Nanobody design against a TusA family sulfurtransferase from Actinomycetes

Target sequence: MADVVIDCLGEFCPMPVIKLNKAVEKAAPGTTIEILSDDEGSKVDIPVWCRMRGQELVSQEARDGGWAFVVKVA

Starting nanobody: EVQLVESGGGLVQPGGSLRLSCAASGRSFSRYNMAWFRQAPGQEREFVAGIHRTGYSTLYADSVRGRFTNSRDNSKNTLYLQMNSLRAEDTAVYYCAAIKSSILDKDDAREDADYWGQGTLVTVSS

The two are predicted to dock like this:
Amino acid sequence: MADVVIDCLGEFCPMPVIKLNKAVEKAAPGTTIEILSDDEGSKVDIPVWCRMRGQELVSQEARDGGWAFVVKVA
Amino acid sequence: EVQLVESGGGLVQPGGSLRLSCAASGRSFSRYNMAWFRQAPGQEREFVAGIHRTGYSTLYADSVRGRFTNSRDNSKNTLYLQMNSLRAEDTAVYYCAAIKSSILDKDDAREDADYWGQGTLVTVSS
Repeated sequence: MADVVIDCLGEFCPMPVIKLNKAVEKAAPGTTIEILSDDEGSKVDIPVWCRMRGQELVSQEARDGGWAFVVKVA
Repeated sequence: EVQLVESGGGLVQPGGSLRLSCAASGRSFSRYNMAWFRQAPGQEREFVAGIHRTGYSTLYADSVRGRFTNSRDNSKNTLYLQMNSLRAEDTAVYYCAAIKSSILDKDDAREDADYWGQGTLVTVSS
């Protein structure tokens, strides 16, 4: 269950990571952010970004036409 | 541009259920994130539930989580709120809202809402 949903369907690198970063900077620790992307690069970029920034990647699920990544703000 | 009309409100006993509908007319319902808000007398409109334009991702206020279910049918241009285990504190006018922003954030959704319905009254009383 998410507190924020970011619609990045139809957007290309680096936009999903940029939007995720801005949402994380604004959010309180513990906030859950779901980001929806159909860009193939996001499957690498989002997990890498989470690791580099110390954010928890809670899950990654395939969905029609893309993926849903759930990030918990540290 | 979209026009929104809520229905399904009424009087119900505590522990009861109601299903609200929000009918959308105009263009491009499927392009909007949607949300339900409620407003009790003397209170600001508060976020109840949100749903992504595809219908796959939903958000809920903590006060309704586990009791309310937000859903949408883009083929019918309709947003739904199933409200179960109703309590007196759920008494309010319920509004649907359409949000153009690609970000659906429960804390920003009220200010991000571009279109509002007129509201439907839900009264939970014994």

The site ran along the target's N-terminal stretch, from M1 through the V4 to D7 strand and into the following loop, flanked by strand residues E34, L36 and R63 and by helix residue K26. The nanobody's CDR3 made backbone hydrogen bonds along that stretch, while CDR2 covered target V5, D7 and their neighbors. Residues are numbered sequentially along each chain, not by an antibody scheme, and all substitutions were in the binder. Every structure and every effect on binding described here was computed, and none was measured.

Trial 1. R53→L and Y56→D changed CDR2, where R53 formed a salt bridge with target D7 and Y56 packed against and hydrogen-bonded to target D64. The pair was predicted to weaken binding and was dropped. L53 only grazed D7, D56 made a backbone hydrogen bond to target R63, and binder S102 lost its bond to target K19. Losing the salt bridge was a plausible cause, though neither substitution was tried alone.

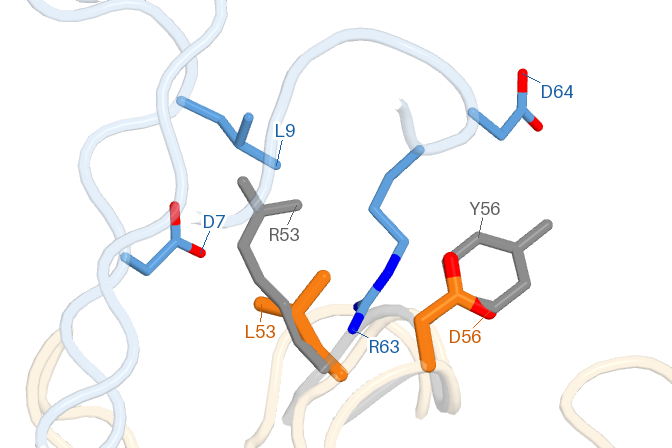
R53→L and Y56→D near target D7, L9, R63 and D64, with old side chains gray, new ones orange and target residues blue. These views use one predicted model apiece and draw its polar contacts as dashes; the discussion ignores those that don't recur across predictions.

Trial 2. Y56→G removed the ring that lay against target D64. This was predicted to improve binding, and the variant became the best design so far. G56 gave up the D64 contacts and made a backbone hydrogen bond to target R63. Glycine's small size and flexibility may have let the loop settle closer to the target.

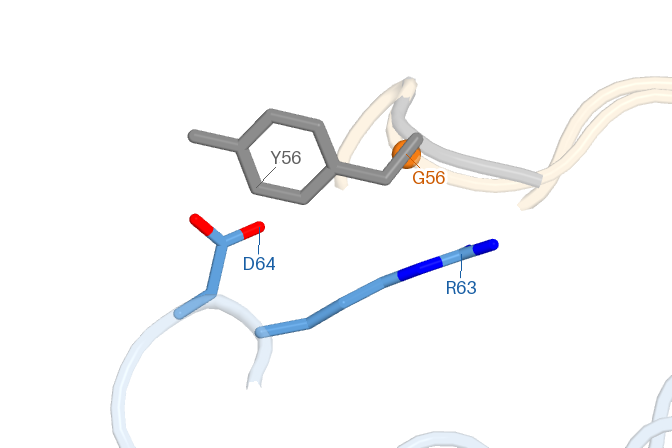
Y56→G with target R63 and D64.

Trial 3. D105→E lengthened a CDR3 side chain that packed on target V4 and formed a salt bridge with target K26. The result was a large predicted loss. E105 kept both contacts, but neighboring binder K106 lost its packing and backbone hydrogen bond with target D3. Accommodating the extra methylene probably shifted the loop, even though the charge was conserved.

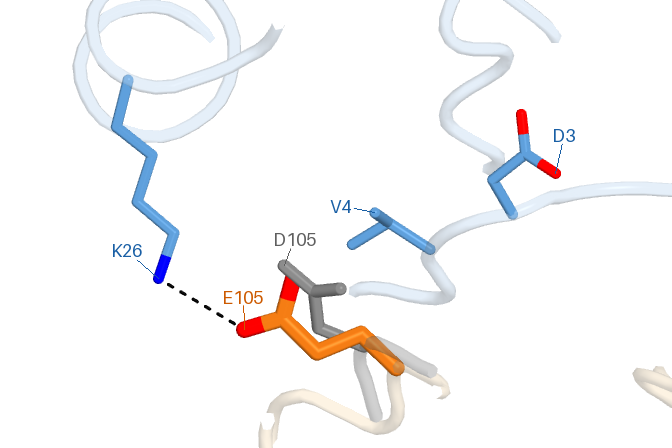
D105→E with target D3, V4 and K26.

Trial 4. L59→P replaced a CDR2 leucine resting on target D3 and V5. The variant was predicted to bind far worse. It could not be placed reliably on the target, so its contacts were unknown. Proline has less reach than leucine and lacks a backbone NH, so it may have disturbed both the packing and the binder's own strand.

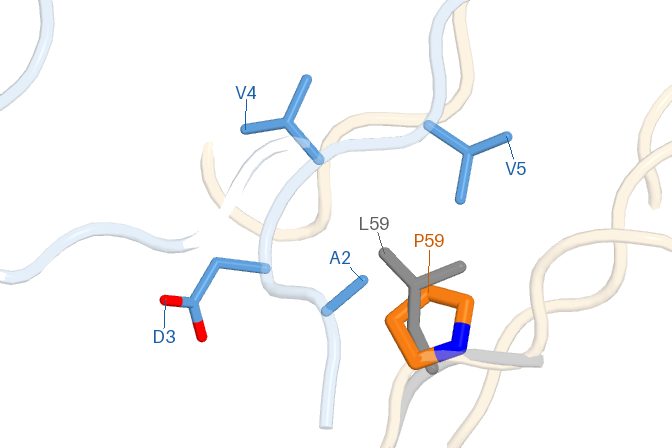
L59→P, laid onto the earlier design's pose, with target A2, D3, V4 and V5.

Trial 5. G56→A and S57→Y enlarged adjacent CDR2 residues. G56 bonded through its backbone to target R63, while S57 packed on target V5 and hydrogen-bonded to target E34 and R63. Together they were predicted to impair binding severely. No dependable binding arrangement emerged. A tyrosine might not fit where serine's small hydroxyl sat, but the alanine could also have contributed.

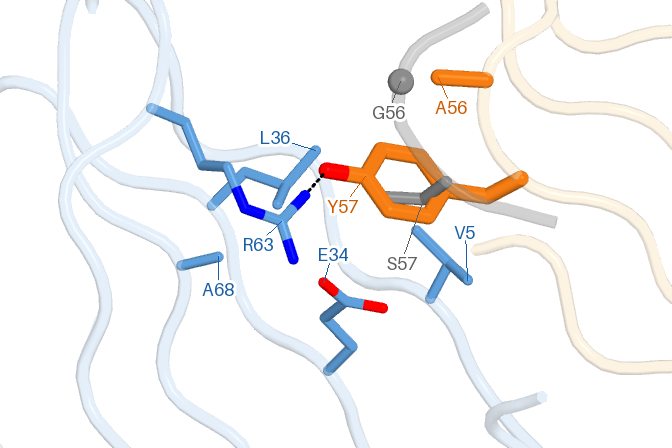
G56→A and S57→Y with target V5, E34, L36, R63 and A68.

Trial 6. H52→V replaced a CDR2 histidine that packed on target V5, D7 and L36 and hydrogen-bonded to D7. A large predicted loss followed. Valine still touched V5 and L36 but no longer reached D7. Binder R53 gained a bond to the backbone of target L9, but in CDR3, D105 lost its salt bridge to target K26 and K106 its packing and backbone bond with target D3. Histidine's combination of a flat ring and a polar nitrogen apparently helped seat both loops.

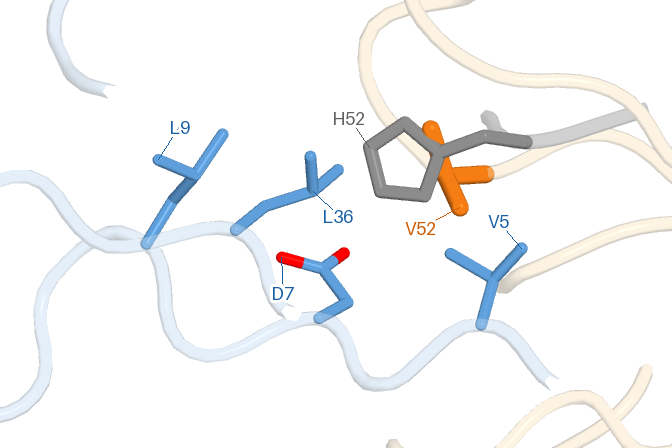
H52→V with target V5, D7, L9 and L36.

Trial 7. S57→Y was paired with I99→V, at a CDR3 position with no lasting target contact; S57 touched target V5, E34 and R63. This design was predicted to bind much worse. As in trial 5, its position on the target was uncertain. The shared tyrosine was the likeliest cause, although it was never tried alone.

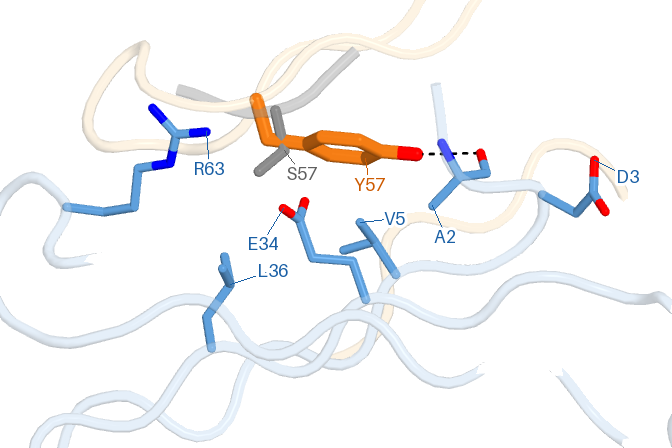
S57→Y with target A2, D3, V5, E34, L36 and R63.

Trial 8. T58→V in CDR2 and D107→N in CDR3 changed residues that had no consistent contact with the target. The pair gave a predicted gain and was carried forward with G56. V58 just brushed target M1, and N107 still made no lasting contact. The contacts did not explain the gain or show which substitution produced it.

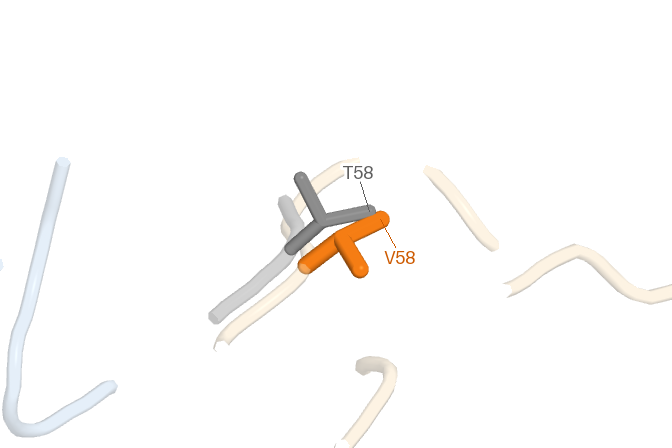
T58→V, with no target residue close enough to be drawn.

Trial 9. D105→L and K106→N removed neighboring charges from CDR3. D105 packed on target V4 and paired with target K26, while K106 held target D3 through packing, a salt bridge and a backbone hydrogen bond. The substitutions were predicted to weaken binding sharply. The model found no convincing placement, plausibly because neither new side chain could form a salt bridge.

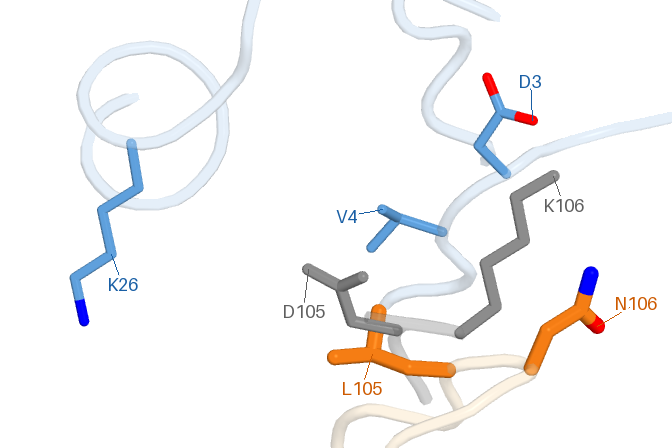
D105→L and K106→N with target D3, V4 and K26.

Trial 10. G56→F and L104→M altered two residues that bonded through their backbones, G56 to target R63 and L104, in CDR3, to target V5. The predicted loss was large. Both bonds survived, and only the packing of binder framework residue Y60 on target M1 disappeared. That hardly explained so large an effect, which could have come from either side chain.

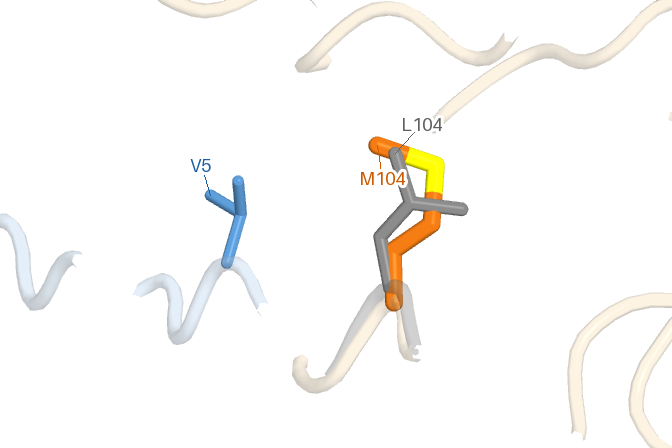
L104→M with target V5.

Trial 11. S57→G and L59→F changed two CDR2 residues that packed on target V5; S57 also bonded to target E34 and R63, and L59 touched target D3. The variant was predicted to bind far worse. Its modelled pose was unreliable. The missing hydroxyl, crowding by the larger ring, or both could have been responsible.

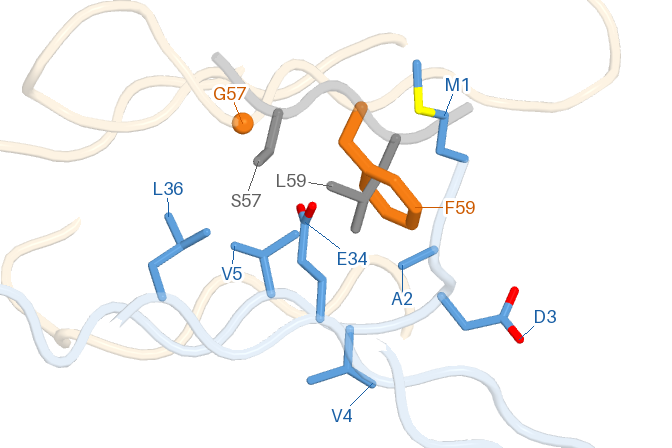
S57→G and L59→F with target M1, A2, D3, V4, V5, E34 and L36.

Trial 12. S28→G removed a CDR1 side chain with no regular target contact. Predicted binding was essentially unchanged, and S28 was retained. Glycine made no such contact either, consistent with a position outside the interface.

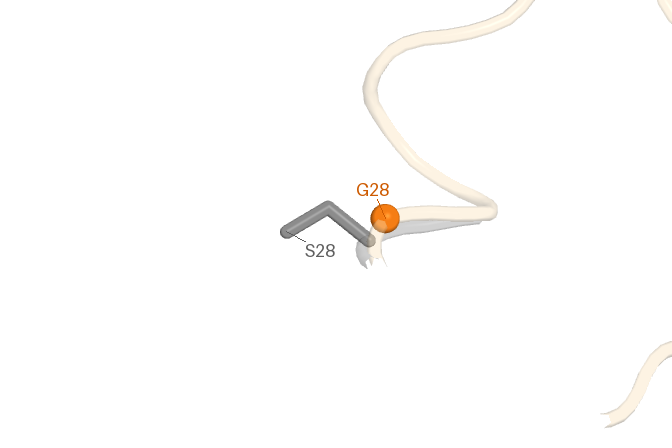
S28→G, with no target residue near enough to be shown.

Trial 13. T54→Y enlarged a CDR2 residue with no persistent target contact, and K106→H replaced the lysine that held target D3. The combination was predicted to impair binding greatly. Y54 packed on target L9 and D64, but H106 scarcely touched D3, losing both the salt bridge and the backbone bond. Shorter and mostly neutral, histidine was probably a poor partner for the aspartate, although a cost from Y54 could not be excluded.

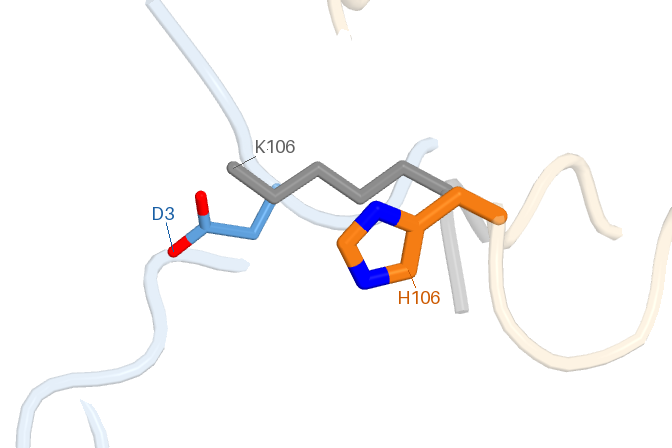
K106→H with target D3.

Trial 14. R31→T changed a CDR1 residue with no stable target contact, and S102→R replaced a CDR3 serine that packed on target D7, bonded to it backbone to backbone, and hydrogen-bonded to target K19. The pair was predicted to strengthen binding, and both substitutions joined the best design so far. R102 lost the K19 bond but kept the D7 contacts, adding a salt bridge to D7 and hydrogen bonds to the backbone of target D7 and L9. Arginine's long, positive side chain seemed well suited to these oxygens. T31 remained out of contact, and its share of the gain was unknown.

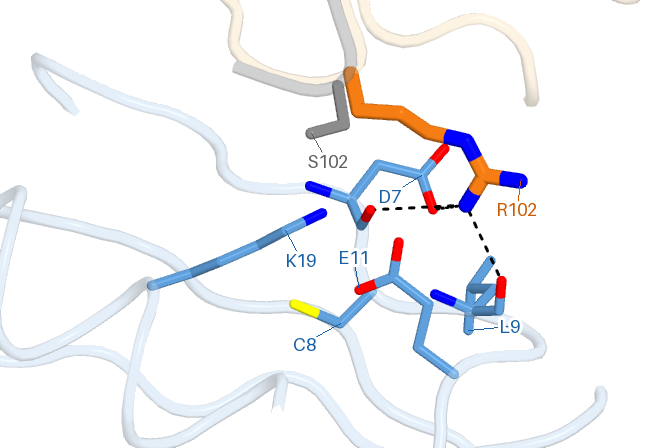
S102→R with target D7, C8, L9, E11 and K19.

Trial 15. L104→W and D108→Q changed CDR3, where L104 shared a backbone hydrogen bond with target V5 and D108 formed a salt bridge with target K26. Binding was predicted to be much worse. No trustworthy complex was obtained. Tryptophan may have crowded the paired strands, and neutral glutamine could not have preserved the salt bridge.

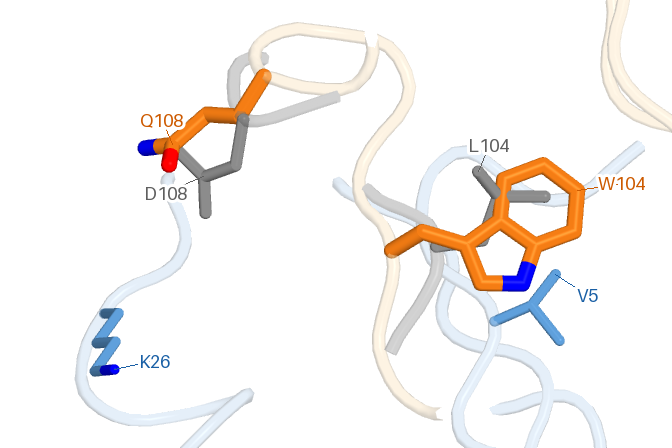
L104→W and D108→Q with target V5 and K26.

Trial 16. G56→A, this time alone, added a methyl group where the binder's backbone bonded to target R63. It produced a predicted loss. The bond persisted, so the contacts offered no explanation. With trial 2, the result suggested a tight space or a backbone shape that glycine adopts more easily.

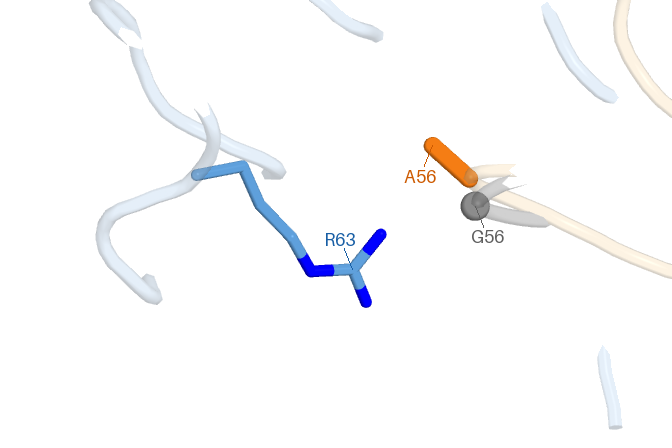
G56→A with target R63.

Trial 17. R102→I replaced the arginine that engaged target D7 and the backbone of target L9. This was predicted to weaken binding greatly. I102 kept the backbone bond to D7 and packed on target K19, but the salt bridge and the other hydrogen bonds were gone. Nonpolar packing apparently could not replace them, supporting a role for R102 in the gain of trial 14.

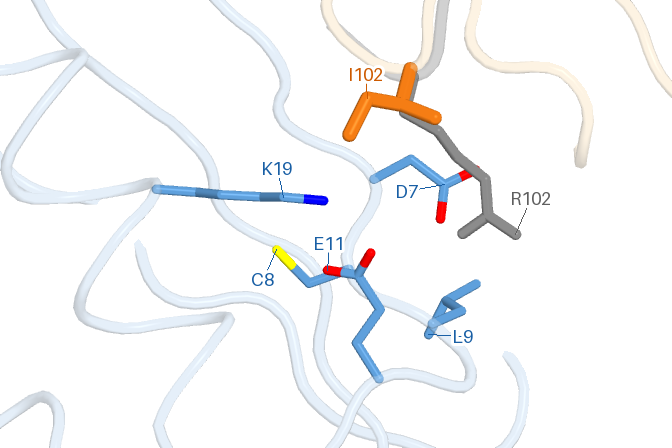
R102→I with target D7, C8, L9, E11 and K19.

The best design overall came from trial 14 and carried R31→T, Y56→G, T58→V, S102→R and D107→N. It was predicted to bind far better than the starting nanobody, and its interface was modelled with confidence.

Final nanobody: EVQLVESGGGLVQPGGSLRLSCAASGRSFSTYNMAWFRQAPGQEREFVAGIHRTGGSVLYADSVRGRFTNSRDNSKNTLYLQMNSLRAEDTAVYYCAAIKSRILDKNDAREDADYWGQGTLVTVSS

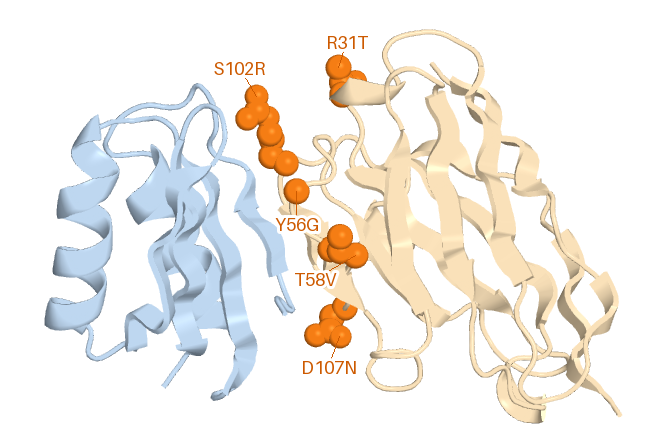
The whole final complex, with the target pale blue, the binder pale orange and side chains that differ from the start as orange spheres.

Against this target, the predictions favored a CDR3 whose backbone paired with target D3, V5 and D7 through binder positions 106, 104 and 102. Target D7 was best served by a polar ring at binder 52 and arginines at 53 and 102. The preferred designs also had lysine at 106 for target D3, a short aspartate at 105 against target V4, and an acid at 108 for target K26. In CDR2 the predictions favored glycine at 56, a small hydroxyl at 57 for target E34 and R63, and leucine at 59 over target D3 and V5, with Y60 resting on target M1.

They disfavored nonpolar replacements facing target D7, a longer acid at 105, proline at 59 and even a methyl group at 56. Larger side chains at 57, 59 or 104 and loss of charge at 105, 106 or 108 also accompanied large predicted losses, but those warnings rested on paired substitutions and were less certain.